The target is a phage virion morphogenesis protein from Alphaproteobacteria, possibly just one domain of it.

Target sequence: MITITVDDDDVISGLHKLSDRLDDMRPVMAEIGEALREASMEAFSDQASPEGAAWRPLSPVTVARRRGTAHRILQDTGVLRQSITRDVDGPRSVVVGSRVEYAATHQFGARKGAFGRTSRGAPIPWGDIPARPFLGVSAEARSEIVDAITDWLGDVT

Starting minibinder: QKKSLSELLKEGAEMIETLEKYQEAKKNGKIDEKEDKKLSEKLAKKYDVRIYKEQLAEAIADEILN

The predicted pose of the binder on its target:
């Protein structure tokens, strides 16, 4: 017999299961945060933003000539890369980022002098620093996140 | 054609309300057997919880990532 009728108890039960899974998503938020952290790790490997925009490359001559904070930012990618954390901070919220002092400058860049001047009056930074974003959502991370949420919501049949 | 999370939550509430009214009518004997089967088939075609789940997951991802 092939007659399809509503199983109203099953549909209502399934909708309640979905609602319950939405109340506290902390375990899947950790998985989402890890996917985003991995996208950021790959940004350093690819020398491109998680969205795929290539960073401005450094030449050996440029590296040899630069000093101070700008030089540290451009050379300390290992420290910044290792500093990336994911912190679940709510039932449907995760934060992926870095507490390293120069992380914001790496992500957004900085204009010449944005941080003031040295004791001798030289601007900090000495010149403009282009953005080299490492935080963001790659296409692969988005796909993994949708899959993780789908799995979290479970079987509703 | 993507639905927002808000739209999907509203649809879910409407599904529950509709099905609860249907259950109440059945328990109180307000629906005869022929009408019950006809209505049950109509609601089964209208509500597909698996599709709703897929749409919900996509909308939640959009909400979290935007």
């Amino acid at each position: 017999m092939i007659t399809i009728t509503v199983d109203d108890d099953d549909v209502i039960s399934g909708l309640h299961k979905l609602s319950d899974r939405l109340d506290d998503m902390r375990p899947v938020m950790a998985e989402i945060g890890e996917a985003l952290r991995e996208a950021s790790m790959e940004a350093f490997s690819d020398q491109a933003s998680p969205e795929g925009a290539a960073w401005r490359p450094l030449s050996p001559v440029t590296v040899a000539r630069r000093r101070g904070t700008a030089h540290r930012i451009l050379q300390d990618t290992g420290v910044l890369r290792q500093s990336i954390t994911r912190d679940v901070d709510g039932p449907r919220s995760v934060v992926v980022g870095s507490r390293v002092e120069y992380a914001a400058t790496h992500q957004f860049g900085a204009r010449k002098g944005a941080f003031g001047r040295t004791s001798r009056g030289a601007p900090i930074p000495w010149g403009d620093i282009p953005a080299r974003p490492f935080l963001g959502v790659s296409a692969e991370a988005r796909s993994e996140i949708v899959d993780a949420i789908t799995d979290w919501l479970g079987d509703v049949t | 054609q993507k639905k927002s999370l808000s739209e999907l939550l509203k649809e879910g509430a409407e599904m529950i309300e509709t099905l609860e009214k249907y259950q109440e009518a059945k328990k109180n004997g307000k629906i005869d057997e022929k009408e019950d089967k006809k209505l049950s088939e109509k609601l089964a075609k209208k509500y597909d919880v698996r599709i709703y789940k897929e749409q919900l997951a996509e909308a939640i991802a959009d909400e979290i990532l935007n």

Every structure and binding outcome here is computed, not measured.

## Design 1: position 60

Problem: What happens if we swap I to L at position 60, in the binder's third helix?

Solution: Predicted binding is essentially unchanged. I60 packs against the target's L22, M25 and I149. Leucine trades M25 for L153, while the binder's K53 stops packing against target G154. This greasy patch seems to accept either shape. The starting design remains the parent, the best so far.

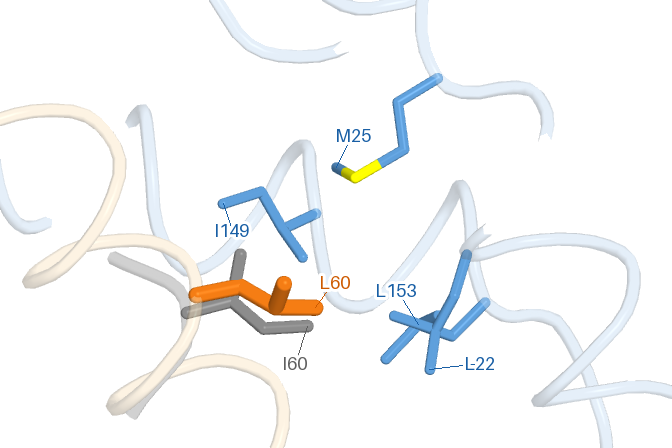
I to L at position 60 beside target L22, M25, I149 and L153, with the old side chain gray, the new one orange and target residues blue. Each close-up shows one of several predicted models, with close polar atoms joined by dashes; only those that persist from model to model count as bonds in the text.

## Design 2: positions 15 and 53

Problem: How does the binder take M to W at position 15 plus K to F at position 53?

Solution: The modelled interface deteriorates, with no reliable bound structure. In the parent, first-helix M15 touches target L15. Third-helix K53 lies against target L18, T150, L153, G154 and V156, and hydrogen-bonds to the backbone of T150 and G154. Phenylalanine's ring cannot make those bonds, and tryptophan may be too bulky. Either could be responsible, and neither is kept.

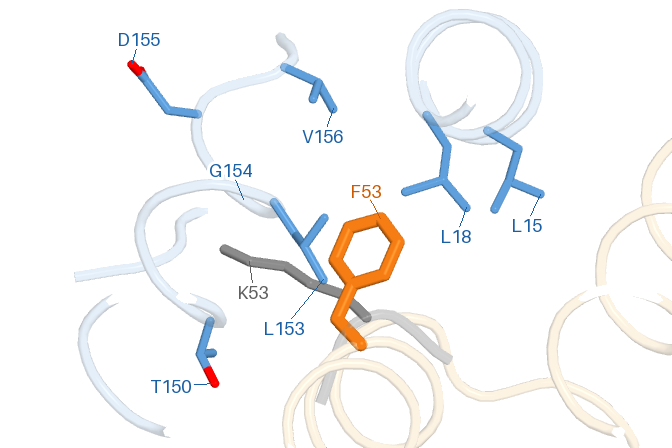
K to F at position 53, with target L18, T150, L153, G154 and V156.

## Design 3: positions 16 and 40

Problem: What about I to M at position 16 with S to T at position 40?

Solution: The pair is predicted to impair binding and is dropped. I16, in the first helix, rests on target L15. S40, in the second, packs against target T5 and hydrogen-bonds with the backbone of V6. Both swaps look mild, yet the binder's placement becomes uncertain, and the contacts do not say why.

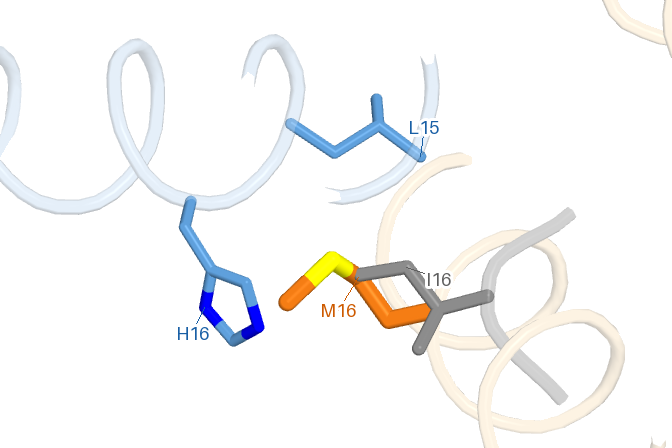
I to M at position 16, near target L15 and H16.

## Design 4: position 61

Problem: What does A to L at position 61 do?

Solution: Predicted binding falls sharply, so alanine stays. A61, on the third helix, only grazes the target's R142, I145, V146 and I149. That could look like room to fill, but leucine yields no dependable complex. Alanine's small size probably lets the helix sit close to the target.

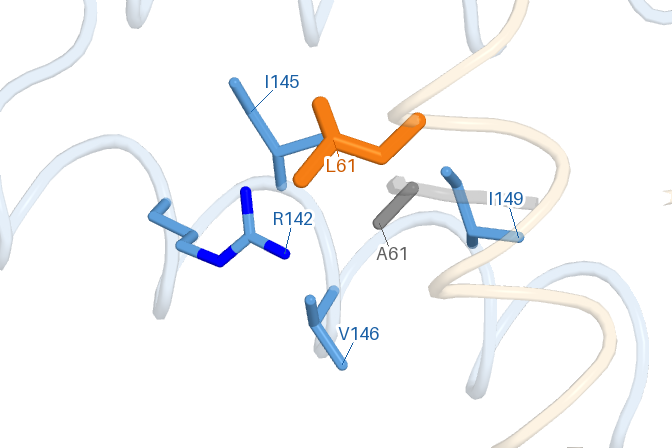
A to L at position 61, facing target R142, I145, V146 and I149.

## Design 5: position 40

Problem: How does S to F at position 40 fare?

Solution: The modelled interface holds about level. Serine's contact with target T5 and its hydrogen bonds to V6 give way to phenylalanine packing against V6, D7 and D8. Elsewhere, binder L19 loses touch with target D8, and binder A44 with target V6. Gains and losses apparently cancel, and the parent stands.

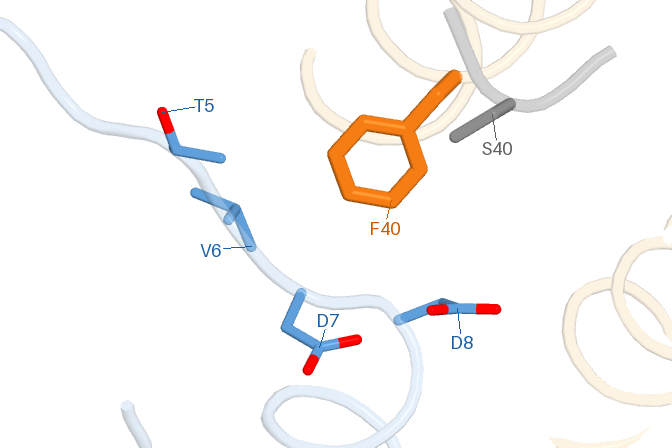
S to F at position 40, alongside target T5, V6, D7 and D8.

## Design 6: positions 52 and 61

Problem: What follows from Y to K at position 52 and A to I at position 61?

Solution: Together they are predicted to impair binding severely, leaving no trustworthy complex. Third-helix Y52 covers the target's L15 and L18, a hydrophobic surface ill suited to a charge. Isoleucine may crowd position 61, as leucine seemed to, though we cannot separate the two effects. Both are discarded.

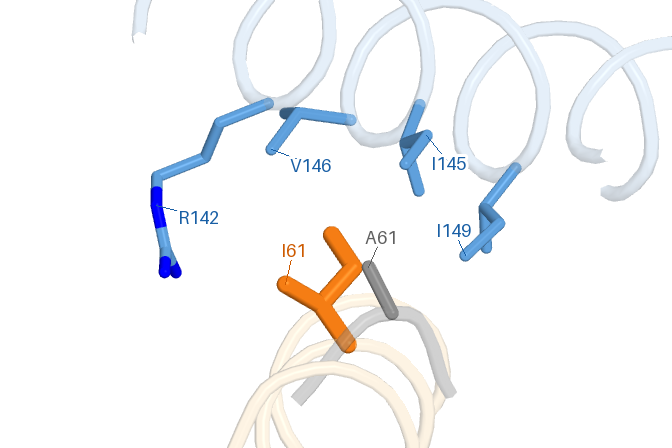
A to I at position 61, with target R142, I145, V146 and I149.

## Design 7: positions 49 and 58

Problem: Where do V to D at position 49 and E to I at position 58 take us?

Solution: The modelled interface deteriorates badly, and the parent is retained. On the third helix, V49 packs against target V11 and V156, while E58 forms a salt bridge with target R142. The swaps put a charge among hydrophobic residues and remove one from a favorable pairing. Either might explain why no convincing complex emerges.

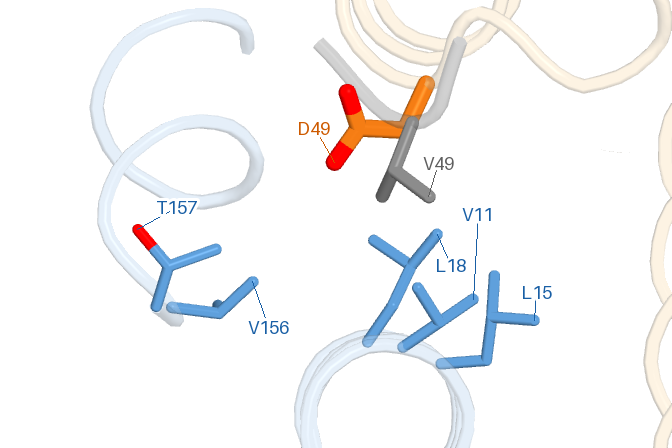
V to D at position 49, near target V11, L15, L18 and V156.

## Design 8: position 56

Problem: What is the effect of L to N at position 56?

Solution: Binding is predicted to suffer greatly. L56, midway along the third helix, sits against the target's L18 and L153. Asparagine's amide needs hydrogen-bond partners that those leucine side chains cannot offer, which may be why the binder finds no clear position. Leucine stays.

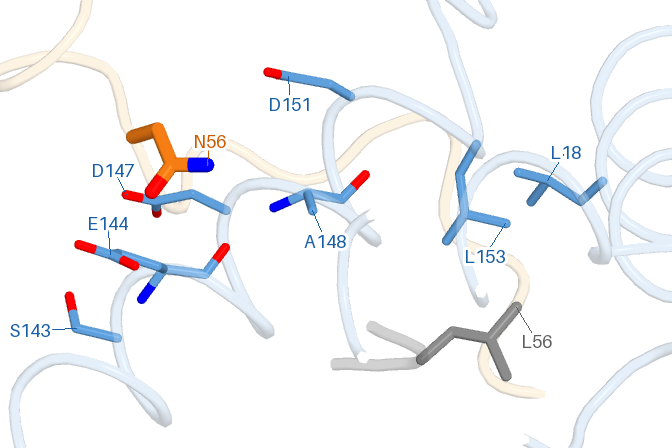
L to N at position 56, overlaid on the parent's pose, with target residues including L18 and L153.

## Design 9: position 65

Problem: How does the design respond to L to K at position 65?

Solution: This swap is predicted to impair binding and is set aside. Near the third helix's end, L65 nestles against target L36, V137, R142 and I145. Lysine gives no well-defined complex, plausibly because it brings a positive charge into a mostly oily site beside an arginine.

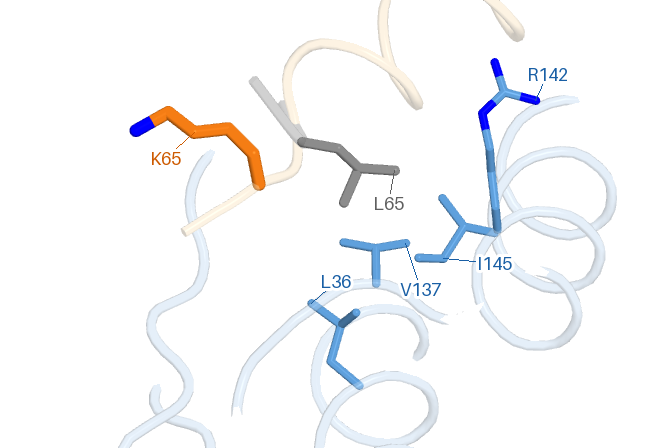
L to K at position 65, with target L36, V137, R142 and I145.

## Design 10: positions 9 and 20

Problem: What comes of L to I at position 9 and E to Q at position 20?

Solution: The modelled interface deteriorates, so neither first-helix swap is kept. L9 brushes target L22, whereas isoleucine makes no consistent contact. E20 skims target I12, and glutamine skims I12 and H16. Such faint contacts do not explain the decline.

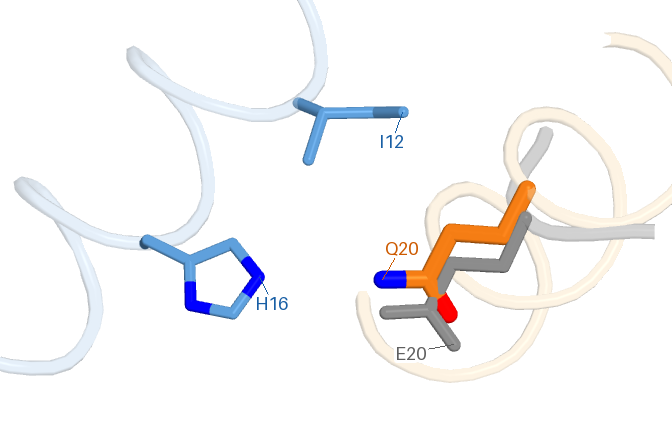
E to Q at position 20, near target I12 and H16.

## Design 11: position 31

Problem: Does I to L at position 31, in a binder loop, change anything?

Solution: The swap is predicted to improve binding, and this design becomes the parent. Neither side chain makes lasting contact with the target, and binder K53 loses its packing against target G154. The contacts offer no explanation, though an effect on the binder's own fold is possible.

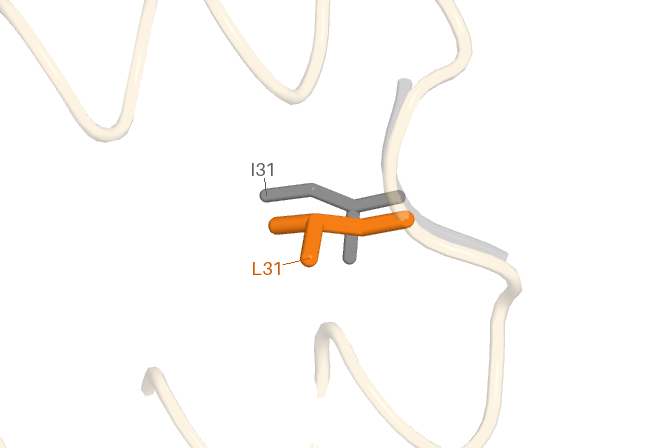
I to L at position 31, with the old binder overlaid on the new pose and no target residue near enough to draw.

## Design 12: position 23

Problem: What if we swap Q to L at position 23?

Solution: Predicted binding drops steeply, and no credible complex remains. From the first helix, Q23 packs against target D8 and hydrogen-bonds to D8 and D9. Leucine's side chain cannot donate hydrogen bonds, so it probably leaves this acidic patch short of a partner. Glutamine stays.

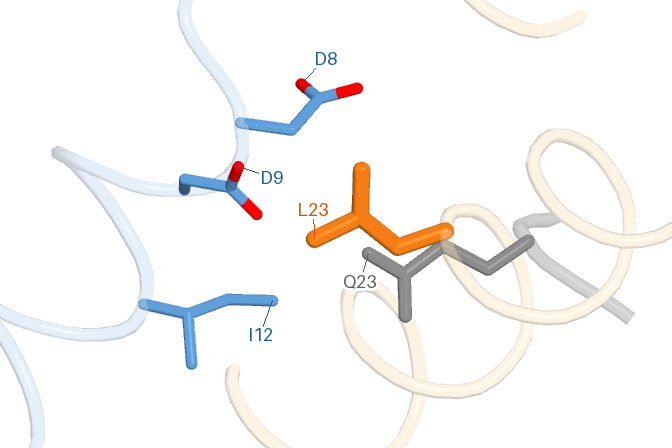
Q to L at position 23, beside target D8, D9 and I12.

## Design 13: position 56

Problem: How does L to K at position 56 play out?

Solution: The modelled interface deteriorates drastically, and the swap is dropped. The parent's L56 packs against target L18 and L153, but with lysine the binder has no settled placement. Since asparagine fared similarly, the site likely needs a nonpolar side chain.

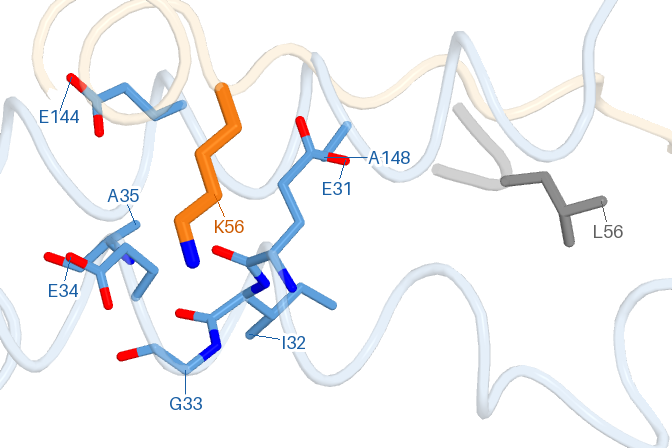
L to K at position 56, overlaid on the parent's pose, with target residues including E31, I32, E34 and E144.

## Design 14: positions 44 and 53

Problem: What do A to E at position 44 and K to A at position 53 do together?

Solution: They are predicted to impair binding heavily, and the parent stands. Second-helix A44 lies against target I4, T5 and V6, where glutamate may not fit. K53 reaches target L18, T150, L153 and the backbone of G154, a span alanine cannot cover. With no reliable complex and two swaps, the blame cannot be assigned.

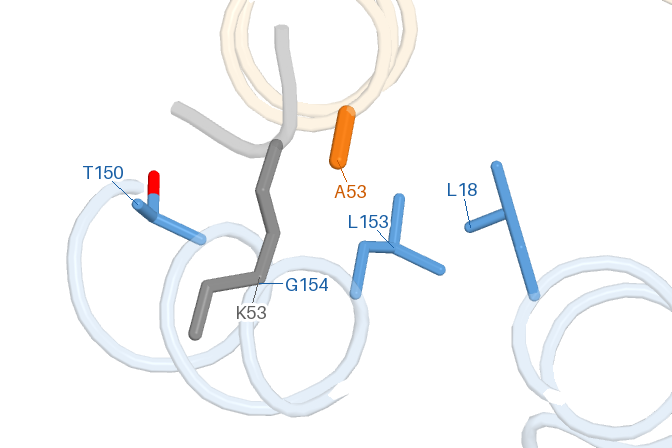
K to A at position 53, with target L18, T150, L153 and G154.

## Design 15: positions 39 and 50

Problem: What results from L to I at position 39 plus R to K at position 50?

Solution: The modelled interface improves, and both swaps enter the parent. Neither residue at position 39 consistently touches the target. Nor does R50 in the outgoing parent, whereas third-helix K50 packs against target T157. Binder I64 also picks up target I32. These additions may help, but neither swap can be credited alone.

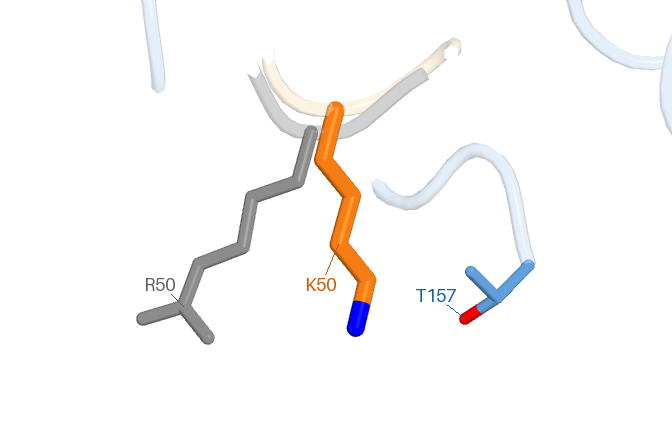
R to K at position 50, next to target T157.

## Design 16: position 49

Problem: What does V to L at position 49 bring?

Solution: Leucine is predicted to improve binding and is carried forward. It keeps valine's contacts with target V11 and V156 and extends to G14 and L15. The longer nonpolar side chain seems to fill this site better, which also fits the predicted decline when aspartate was tried here in a pair.

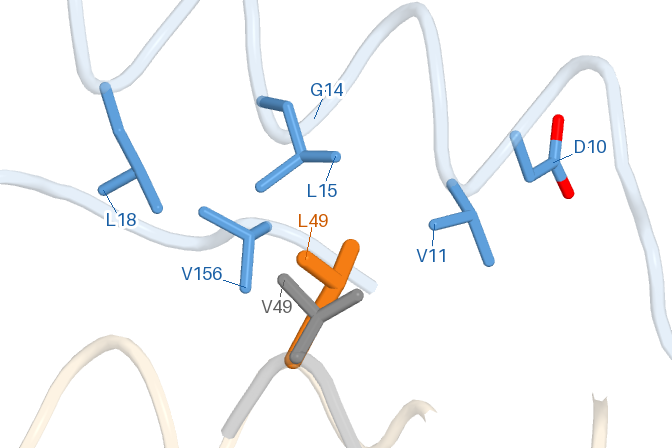
V to L at position 49, among target V11, G14, L15 and V156.

## Design 17: positions 19 and 41

Problem: How do L to K at position 19 and E to I at position 41 work out?

Solution: The modelled interface deteriorates substantially, and both are dropped. First-helix L19 packs against target D8, V11 and I12. Lysine keeps only I12 but forms a salt bridge with D9. Second-helix E41 packs against and hydrogen-bonds to target T3, contacts isoleucine loses. Binder I16 gains target H16, but binder Y22 and Q23 both lose D8. The losses apparently outweigh the new salt bridge, though each swap's share is unknown.

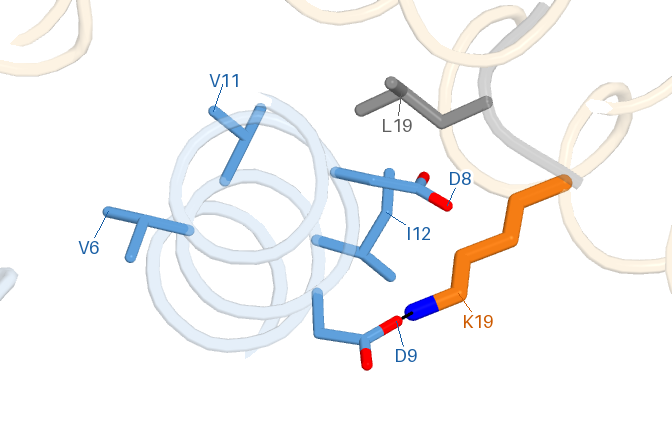
L to K at position 19, with target D8, D9, V11 and I12.

## What the predictions favor

The best is design 16, predicted to bind far better than the start, with a confidently modelled interface. It carries I to L at position 31, L to I at position 39, V to L at position 49 and R to K at position 50, although K50's contact with target T157 does not persist.

Final sequence: QKKSLSELLKEGAEMIETLEKYQEAKKNGKLDEKEDKKISEKLAKKYDLKIYKEQLAEAIADEILN

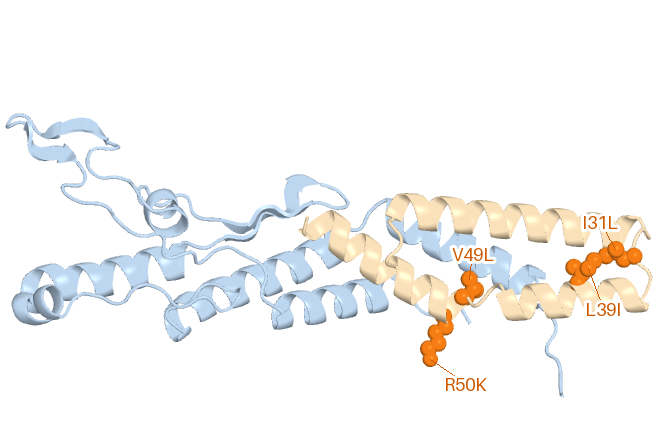
The final complex, with the target pale blue, the binder pale orange and side chains that differ from the start as orange spheres.

The predictions favor a hydrophobic face along the binder's third helix. L49, Y52 and L56 cover the target's surface around V11, L15, L18 and L153. I60, I64 and L65 continue across target L22, I32, L36 and I145. Leucine is preferred over valine at position 49, and matches isoleucine at 60. Position 61 favors small alanine.

Polar partners complete the modelled interface. Binder Q23 hydrogen-bonds to target D8 and D9, and binder K26 pairs with D8. Binder S40, E41 and K53 hydrogen-bond to target V6, T3 and the T150 and G154 backbone, respectively, while binder E58 and D62 pair with target R142.

The predictions argue against polar or charged residues at position 56, lysine at 65, bulk at 61 and leucine at 23. Evidence from paired swaps also suggests, less firmly, keeping L19, A44, Y52 and K53.